# Designing a minibinder against a hydrogenase maturation protease

The target is a bacterial hydrogenase maturation protease. The site spans two helical stretches, with a nonpolar surface bordered by charged and polar side chains and neighboring loops.

Target sequence: MRERAMGPIRAPRLLAIGIGNIYRSDDAAGVIAARRLRQAGIDPSLVVEHSGEGASLMEVWKGADAVILIDAVSSGRPPGEVLRLEPINTPLPTQMFQSSSHAFSIPHAIEMARALGQLPARLIVFGIEGSNFHAGTELSREVSAAMPGLVQSVIKEINRLQFASGEGE

Starting binder, 66 residues: MKKREVIYKSRETLEKIKAAVDGMFDQFRTKVIPDEESGGYILEVIGDKLLEELAEFPRKVLEILD

A model of the two together, with the target as the first chain:
């Protein structure tokens, strides 16, 4: 039997992808969050650190059923504010990611993948508002203070996605 | 004016990439034309100032599909 009658019979393949540059101050936030997820005991095979270059990002998430992206944003909100977006049906505001050093970045990768039928079935973006994206190796005070809450929110999402499809416990 | 071309076997795939590029970037002109040499199709991207990264992403995206 080759036909898919009822949808997936295996556990969903999930990735949590921390996006950033560790040498650009608050732009490190996604990478730091990913490292904190591993330190908190999340299965390391679920966690990826990434630069945010859009074509490579599409390659990383190829075949995943659910993807969580974690990235610093610049949208005019108070620094340290955490946002949760599900851009499956609605484009991300590209202006939130204008601090990216990549001309083809997260919002572009999402729209390209949508056009090509390559989006994961579940896609969640956690943004954290940064205040400093200049060269530097330290998070700002506000982003540093918000990091534990961000990490906990991502852990809750991972747990929700791993058990949501009636897989039980 | 600068021009970049990407060759691919499927016209439909190139038309989808074209539509996405047109929606994301308004500084380019794009078109899909047949390529007799390969038997496939060409996506042309034309702009006054074509950043190298933007010139390369269609090829990189197509490599992922293959």
């Amino acid at each position: 039997m080759r036909e898919r009658a009822m949808g997936p019979i295996r556990a969903p393949r999930l990735l949590a992808i921390g996006i950033g540059n560790i040498y650009r101050s608050d732009d490190a936030a996604g990478v730091i969050a990913a490292r904190r997820l591993r330190q908190a005991g999340i299965d390391p095979s679920l966690v990826v650190e990434h630069s945010g270059e859009g074509a490579s990002l599409m390659e990383v998430w190829k075949g995943a059923d659910a993807v969580i992206l974690i990235d610093a944003v610049s949208s005019g909100r108070p620094p340290g504010e955490v946002l949760r977006l599900e851009p499956i049906n609605t484009p991300l505001p590209t202006q939130m990611f204008q601090s990216s050093s990549h001309a083809f970045s997260i919002p572009h990768a999402i729209e390209m993948a949508r056009a090509l039928g390559q989006l994961p079935a579940r896609l969640i973006v956690f943004g954290i508002e940064g205040s400093n994206f200049h060269a530097g190796t330290e998070l700002s005070r506000e982003v540093s203070a918000a990091m534990p809450g961000l990490v906990q929110s991502v852990i809750k999402e991972i747990n929700r996605l791993q058990f949501a499809s009636g897989e039980g416990e | 004016m600068k021009k970049r071309e990407v060759i691919y076997k499927s016209r439909e795939t190139l038309e989808k990439i074209k539509a996405a590029v047109d929606g994301m970037f308004d500084q380019f002109r794009t078109k899909v034309i047949p390529d007799e040499e390969s038997g496939g199709y060409i996506l042309e991207v034309i702009g006054d100032k074509l950043l190298e990264e933007l010139a390369e992403f269609p090829r990189k995206v197509l490599e992922i599909l293959d």

Binder helices 1 and 2 face the target's M58, F104, M112 and L116, with its E53, E59, K62, H108 and E111 nearby. Replacements are always in the binder, and numbered residues below are the binder's unless marked as the target's. Every structure and every effect on binding comes from computation, not experiment.

## The helices around target M112

Trial 1 is F57R/I64R, both in helix 2. F57 rests on target F104 and M112, while I64 lies against target M58, E59 and K62 and makes a backbone hydrogen bond to that lysine. Computationally, the double variant binds far less favorably than the starting design. No reliable binding pose emerges, so there are no new contacts to inspect. Putting a charge where the phenyl ring meets two nonpolar side chains is a plausible cause, but I64R could contribute too.

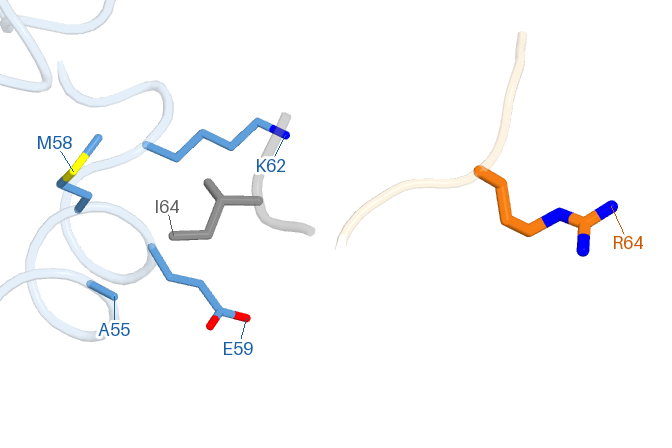
I64R, overlaid on the earlier design's pose near target A55, M58, E59 and K62, with the old side chain gray, the new one orange and target residues blue. In every panel, a dashed line is a polar contact in that particular model; some don't hold up in repeat predictions, and the text doesn't count them.

Trial 2 is V21I/E63D. V21 in helix 1 only grazes target M112, and E63 in helix 2 has no consistent target contact. The predicted binding verdict is an improvement, so both replacements are carried forward. I21 still just brushes target M112, D63 makes no lasting contact, and M24 loses its packing against target F104 and M112. The extra methyl group may adjust how helix 1 sits, but the contacts do not explain the gain.

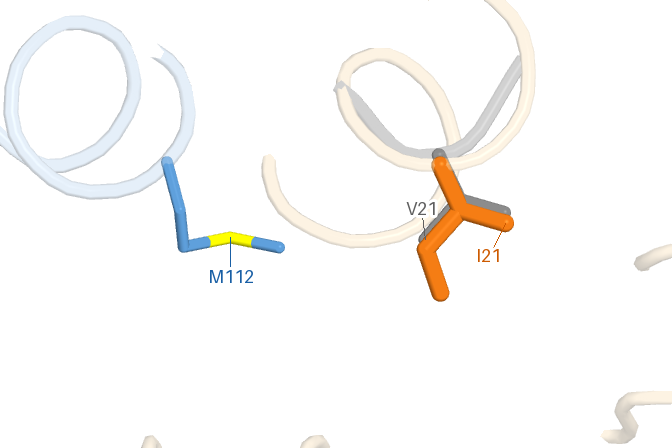
V21I beside target M112.

Trial 3 is I21V/D63A, changing the same lightly touching isoleucine and noncontacting aspartate. With the best design so far as the baseline, the pair lowers predicted affinity. V21 skims target M112, A63 makes no steady contact, and M24 regains target F104 and M112. Both comparisons favor the design with I21, although position 63 changes each time and could be responsible. Recovering contacts evidently does not guarantee a better prediction.

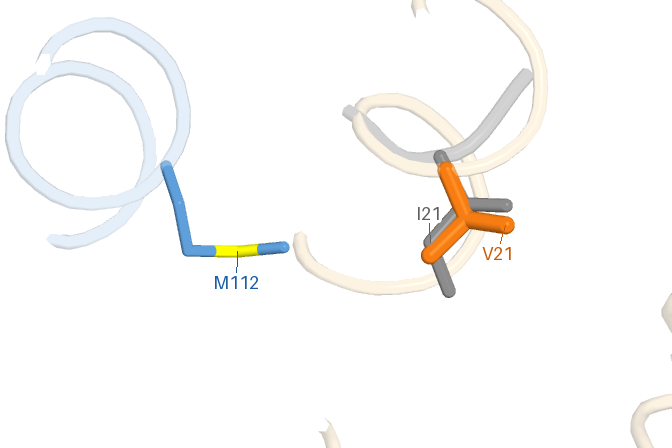
I21V beside target M112.

## The strands and the helix 1 face

Trial 4 is I7T/I33K, in strands 1 and 2, where neither isoleucine has a regular contact with the target. Predicted affinity increases, and this becomes the best design so far. Neither T7 nor K33 engages the target either. More polar side chains may suit these strand positions, but the interface offers no direct explanation.

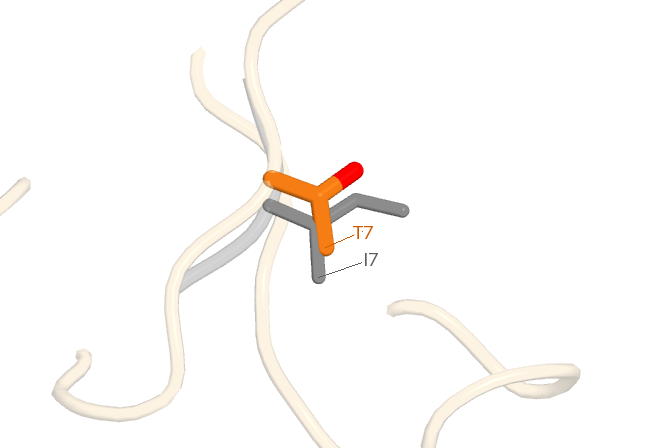
I7T, with no target residue close enough to draw.

Trial 5 is K16L/M24Y in helix 1. K16 leans on target L116, and M24 now lies against target H108 and E111. The computed outcome is a probable severe impairment, and the variant cannot be placed on the target with confidence. A rigid tyrosine ring may not fit where flexible methionine does, though the lysine's loss cannot be separated from that.

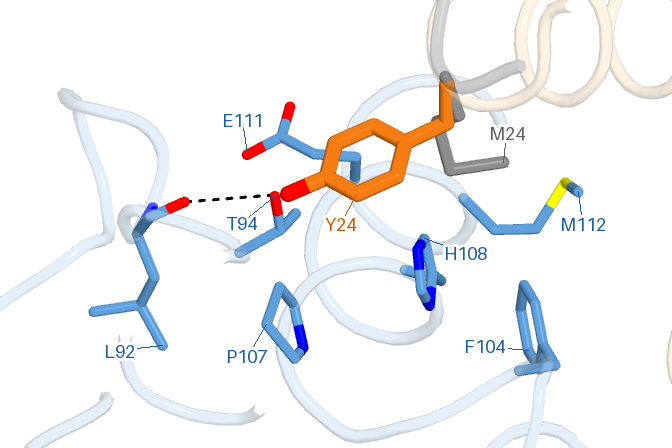
M24Y among target residues including F104, H108, E111 and M112.

Trial 6 is K16I/F57D, affecting the lysine against target L116 and the ring against target F104 and M112. Computationally, this binder compares very unfavorably with the best design so far. Again there is no trustworthy pose. Burying a carboxylate against nonpolar groups is costly, and both charges tried at 57 accompany a lost pose. That suggests a need for a hydrophobic side chain there, although K16 is also replaced in another trial that loses the pose.

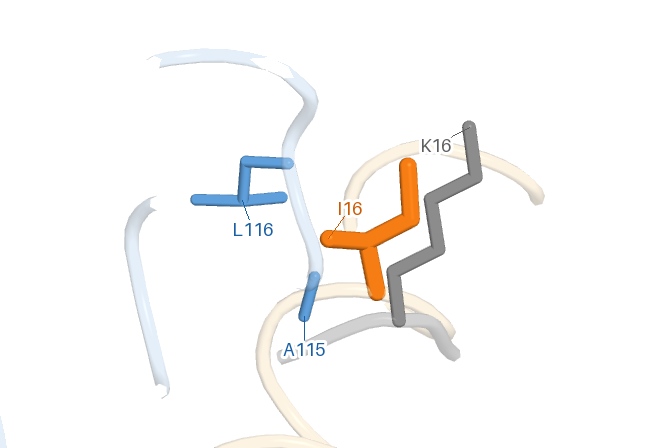
K16I, overlaid on the earlier design's pose near target A115 and L116.

Trial 7 is I17F/M24I. I17 sits on target M112 and L116, and M24 on target H108 and E111. Predicted binding worsens. F17 keeps the same partners, while I24 keeps target H108 and trades target E111 for M112. Elsewhere, K16 loses its packing on target L116, and binder E53 loses both its packing and its hydrogen bond to the backbone of target A103. Changing the side chains' shapes may shift the whole binder, even though both stay hydrophobic.

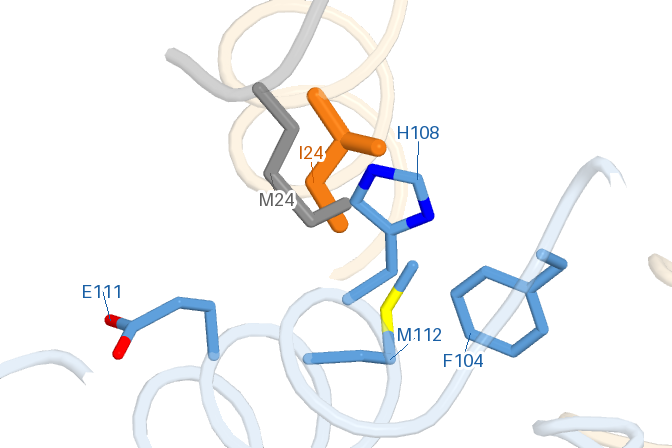
M24I near target F104, H108, E111 and M112.

## Helix 2 and the contacts around target F104

Trial 8 is P58L/K60R in helix 2. P58 has no persistent target contact, and K60 rests against target A55. Relative to the best design so far, the pair raises predicted affinity, and both replacements are kept. L58 lightly touches target M112, while R60 keeps target A55 and forms a salt bridge with target E53. F57 gains target G54 and A55, and F25 gains target F104. In exchange, K16 loses its packing on target L116, and the binder's E53 hydrogen bond and L54 packing with target A103 disappear. Removing proline may let the helix settle better, and the salt bridge may help, but this trial cannot divide the credit.

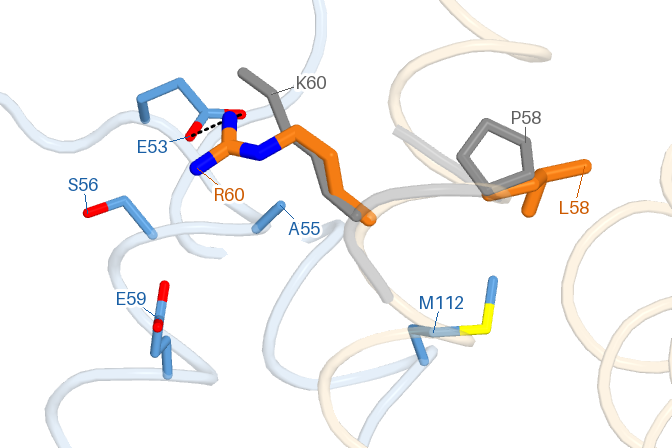
P58L/K60R near target E53, A55, S56, E59 and M112.

Trial 9 is L54F/V61L. L54 contacts target F104, and V61 nestles against target M58 and M112. Predicted affinity falls sharply. F54 adds target M112 to its contacts, and L61 keeps the valine's partners. I21 and M24 also pack against target M112, while binder E53 loses target A103. More residues now surround that methionine, so the likely problem is crowding from one or both larger side chains.

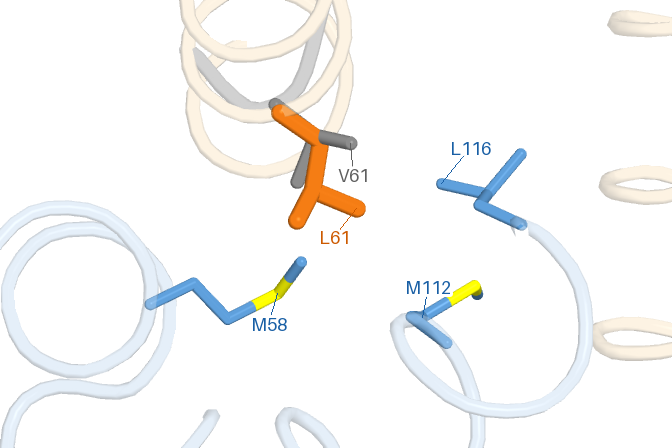
V61L against target M58, M112 and L116.

Trial 10 is A20Q/E53S. A20 in helix 1 faces target M112, and binder E53 in helix 2 lies along target A103 and F104. The calculation points to a probable impairment. Q20 reaches target A115 as well as M112, but S53 retains only target F104. R60 gains a salt bridge with target E59, and M24 loses target E111. A polar amide may suit this nonpolar spot poorly, or serine may be too short to cover the target loop.

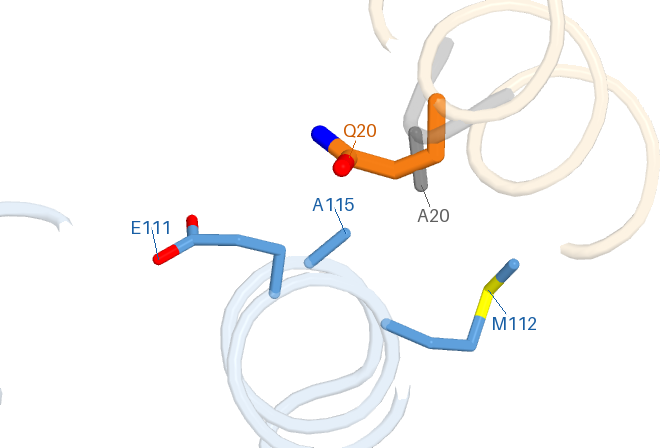
A20Q near target E111, M112 and A115.

Trial 11 is K16D/F25R. By now K16 only skims target A115 and L116, while F25, in the loop after helix 1, sits against target F104 and H108. Computationally, the variant binds less favorably than the best design so far. D16 remains as marginal as the lysine, but R25 has no stable target contact, and M24 loses target E111. Lost aromatic packing is the clearest candidate, though aspartate is also a poorer helix former than lysine.

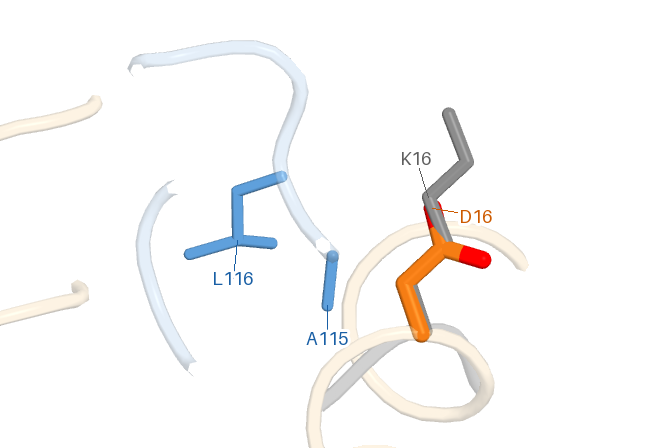
K16D near target A115 and L116.

## The end of helix 2 and the interface rim

Trial 12 is I64R/L65E. I64 covers target M58, E59 and K62, with its backbone hydrogen bond to the last, and L65 lies on target L116 and Q118. The predicted verdict is weaker binding. R64 packs against target M58 and E59, hydrogen bonds to the former's backbone and forms a salt bridge with the latter, but loses target K62. E65 hydrogen bonds to target Q118 and gives up target L116. The new polar bonds apparently fail to repay the lost contacts. Since a pose survives with I64R here, F57R looks the likelier cause of its loss in trial 1.

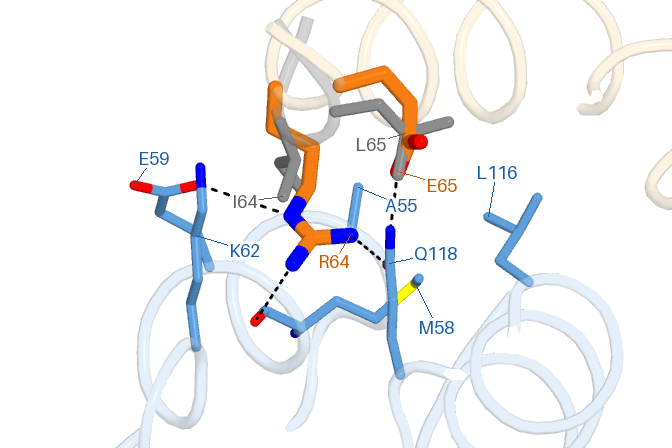
I64R/L65E near target M58, E59, K62, L116 and Q118.

Trial 13 is M24D/L65K, replacing the methionine against target H108 and E111 and the leucine against target L116 and Q118. Against the best design so far, these lower predicted affinity greatly. D24 keeps only target E111, putting two acids together, and K65 hardly reaches the leucine's partners. Charge repulsion and lost packing may both matter. Aromatic, branched and acidic replacements at 24 have all appeared in poorer designs, suggesting that methionine's slender, flexible chain fits well.

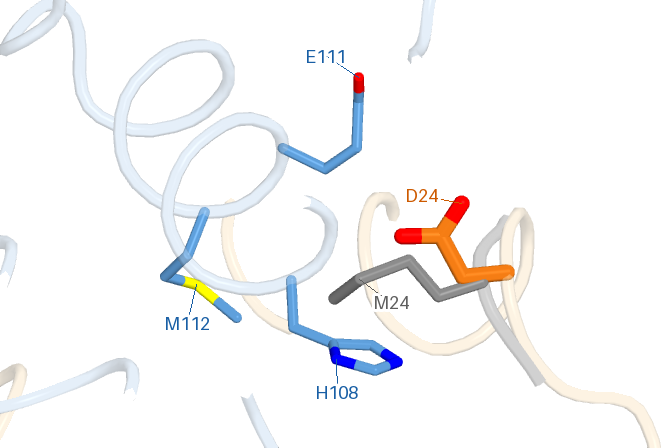
M24D near target H108, E111 and M112.

Trial 14 is I46E/L50H. I46 in strand 3 has no steady target contact, and L50 in the following loop brushes target A103 and F104. Predicted affinity is roughly maintained, and the pair is not adopted. E46 makes no regular contact, H50 packs against target A103, and R60 picks up a salt bridge with target E59. These peripheral positions seem to tolerate polar side chains, with no net benefit from the added contacts.

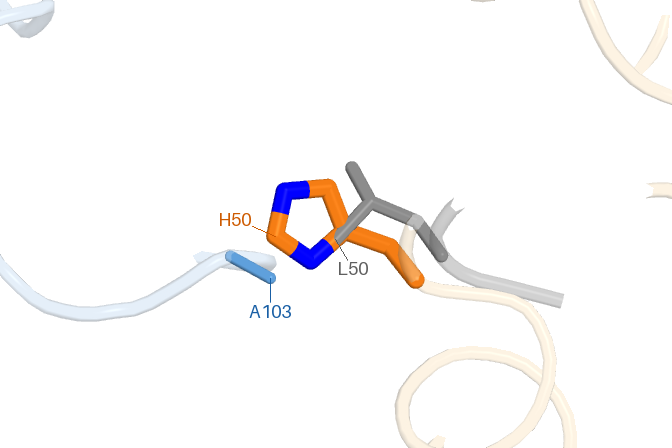
L50H beside target A103.

Trial 15 is I17L/L65P. I17 spans target M112 and L116, while L65 meets target L116 and Q118. The modelled result is a probable impairment. L17 keeps only target L116, although L58 now packs against target M112. P65 leaves the leucine's partners and just grazes target K62, and I64 loses its backbone hydrogen bond to that lysine. Proline may distort the helix end, and, like glutamate and lysine, it fails to cover target L116.

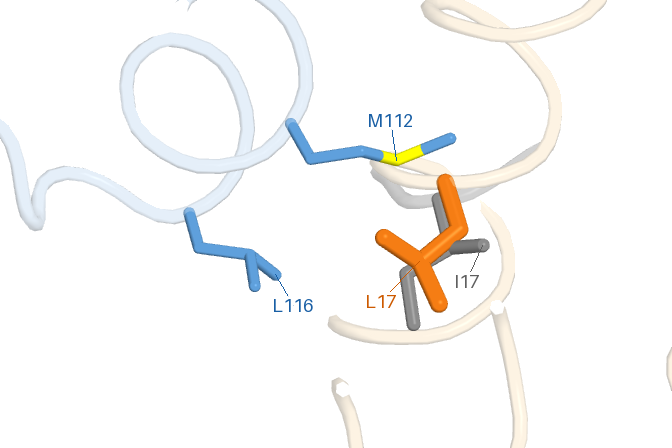
I17L near target M112 and L116.

Trial 16 is V45I/R60K. V45 in strand 3 makes no consistent target contact, while R60 rests on target A55 and pairs with target E53. Computationally, the variant binds comparably to the best design so far, which stays in place. I45 does not engage the target, and K60 keeps target A55 without the salt bridge. Unless V45I compensates, that bridge is worth little, making P58L the likelier source of the gain in trial 8.

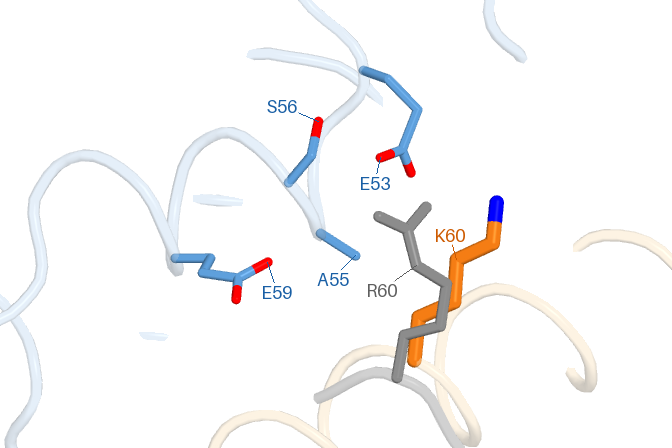
R60K near target E53, A55, S56 and E59.

Trial 17 is Q27N/A55V, in a loop and helix 2 respectively, and neither residue has a lasting target contact. Predicted binding holds about steady, and the replacements are not kept. N27 and V55 also stay clear of the target, which probably explains why these modest changes matter so little.

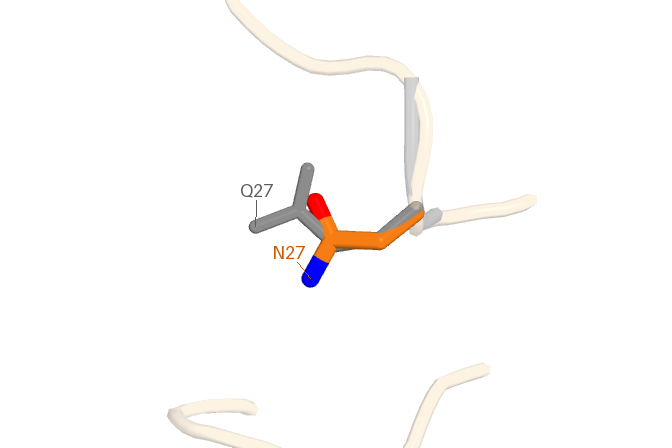
Q27N, with no target residue close enough to draw.

## What this target wants

The best design overall comes from trial 8 and carries I7T/V21I/I33K/P58L/K60R/E63D. It has a confidently modelled interface and is predicted to bind far better than the start.

Final binder: MKKREVTYKSRETLEKIKAAIDGMFDQFRTKVKPDEESGGYILEVIGDKLLEELAEFLRRVLDILD

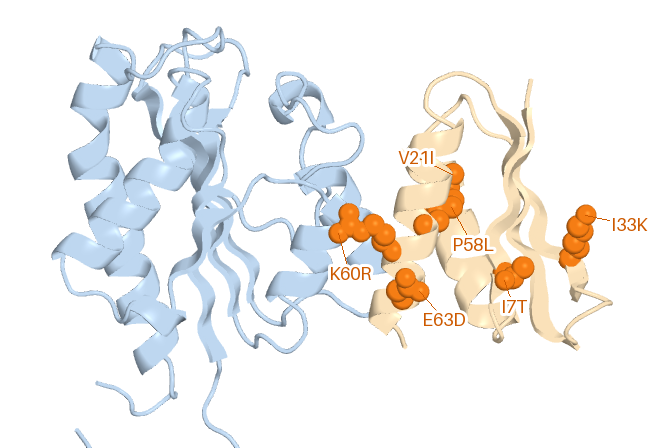
The final complex, with the target pale blue, the binder pale orange and the side chains that differ from the start shown as orange spheres.

The predictions favor a closely fitted nonpolar surface over the target's M58, F104, M112 and L116. F57 supplies a central aromatic ring, with L54 and V61 as moderately sized aliphatic neighbors. Helix 1 contributes branched I17, small A20 and flexible M24, followed by aromatic F25 against target F104 and H108. At the end of helix 2, I64 and L65 provide hydrophobic cover, and the backbone of I64 hydrogen bonds to target K62.

At the rim, the favored design keeps binder E53 along the target's A103 and F104 loop, and either arginine or lysine seems acceptable at 60. It also has leucine in place of proline at 58, the I21/D63 pair and polar residues at 7 and 33, none of which makes much direct contact.

The predictions argue against charges at 24, 25, 57, 64 and 65, extra bulk around target M112, and proline at 65. Because every trial changes two residues, these individual preferences remain inferences. Across the series, preserving the shape of the nonpolar contacts is a better guide to predicted binding than adding salt bridges or hydrogen bonds.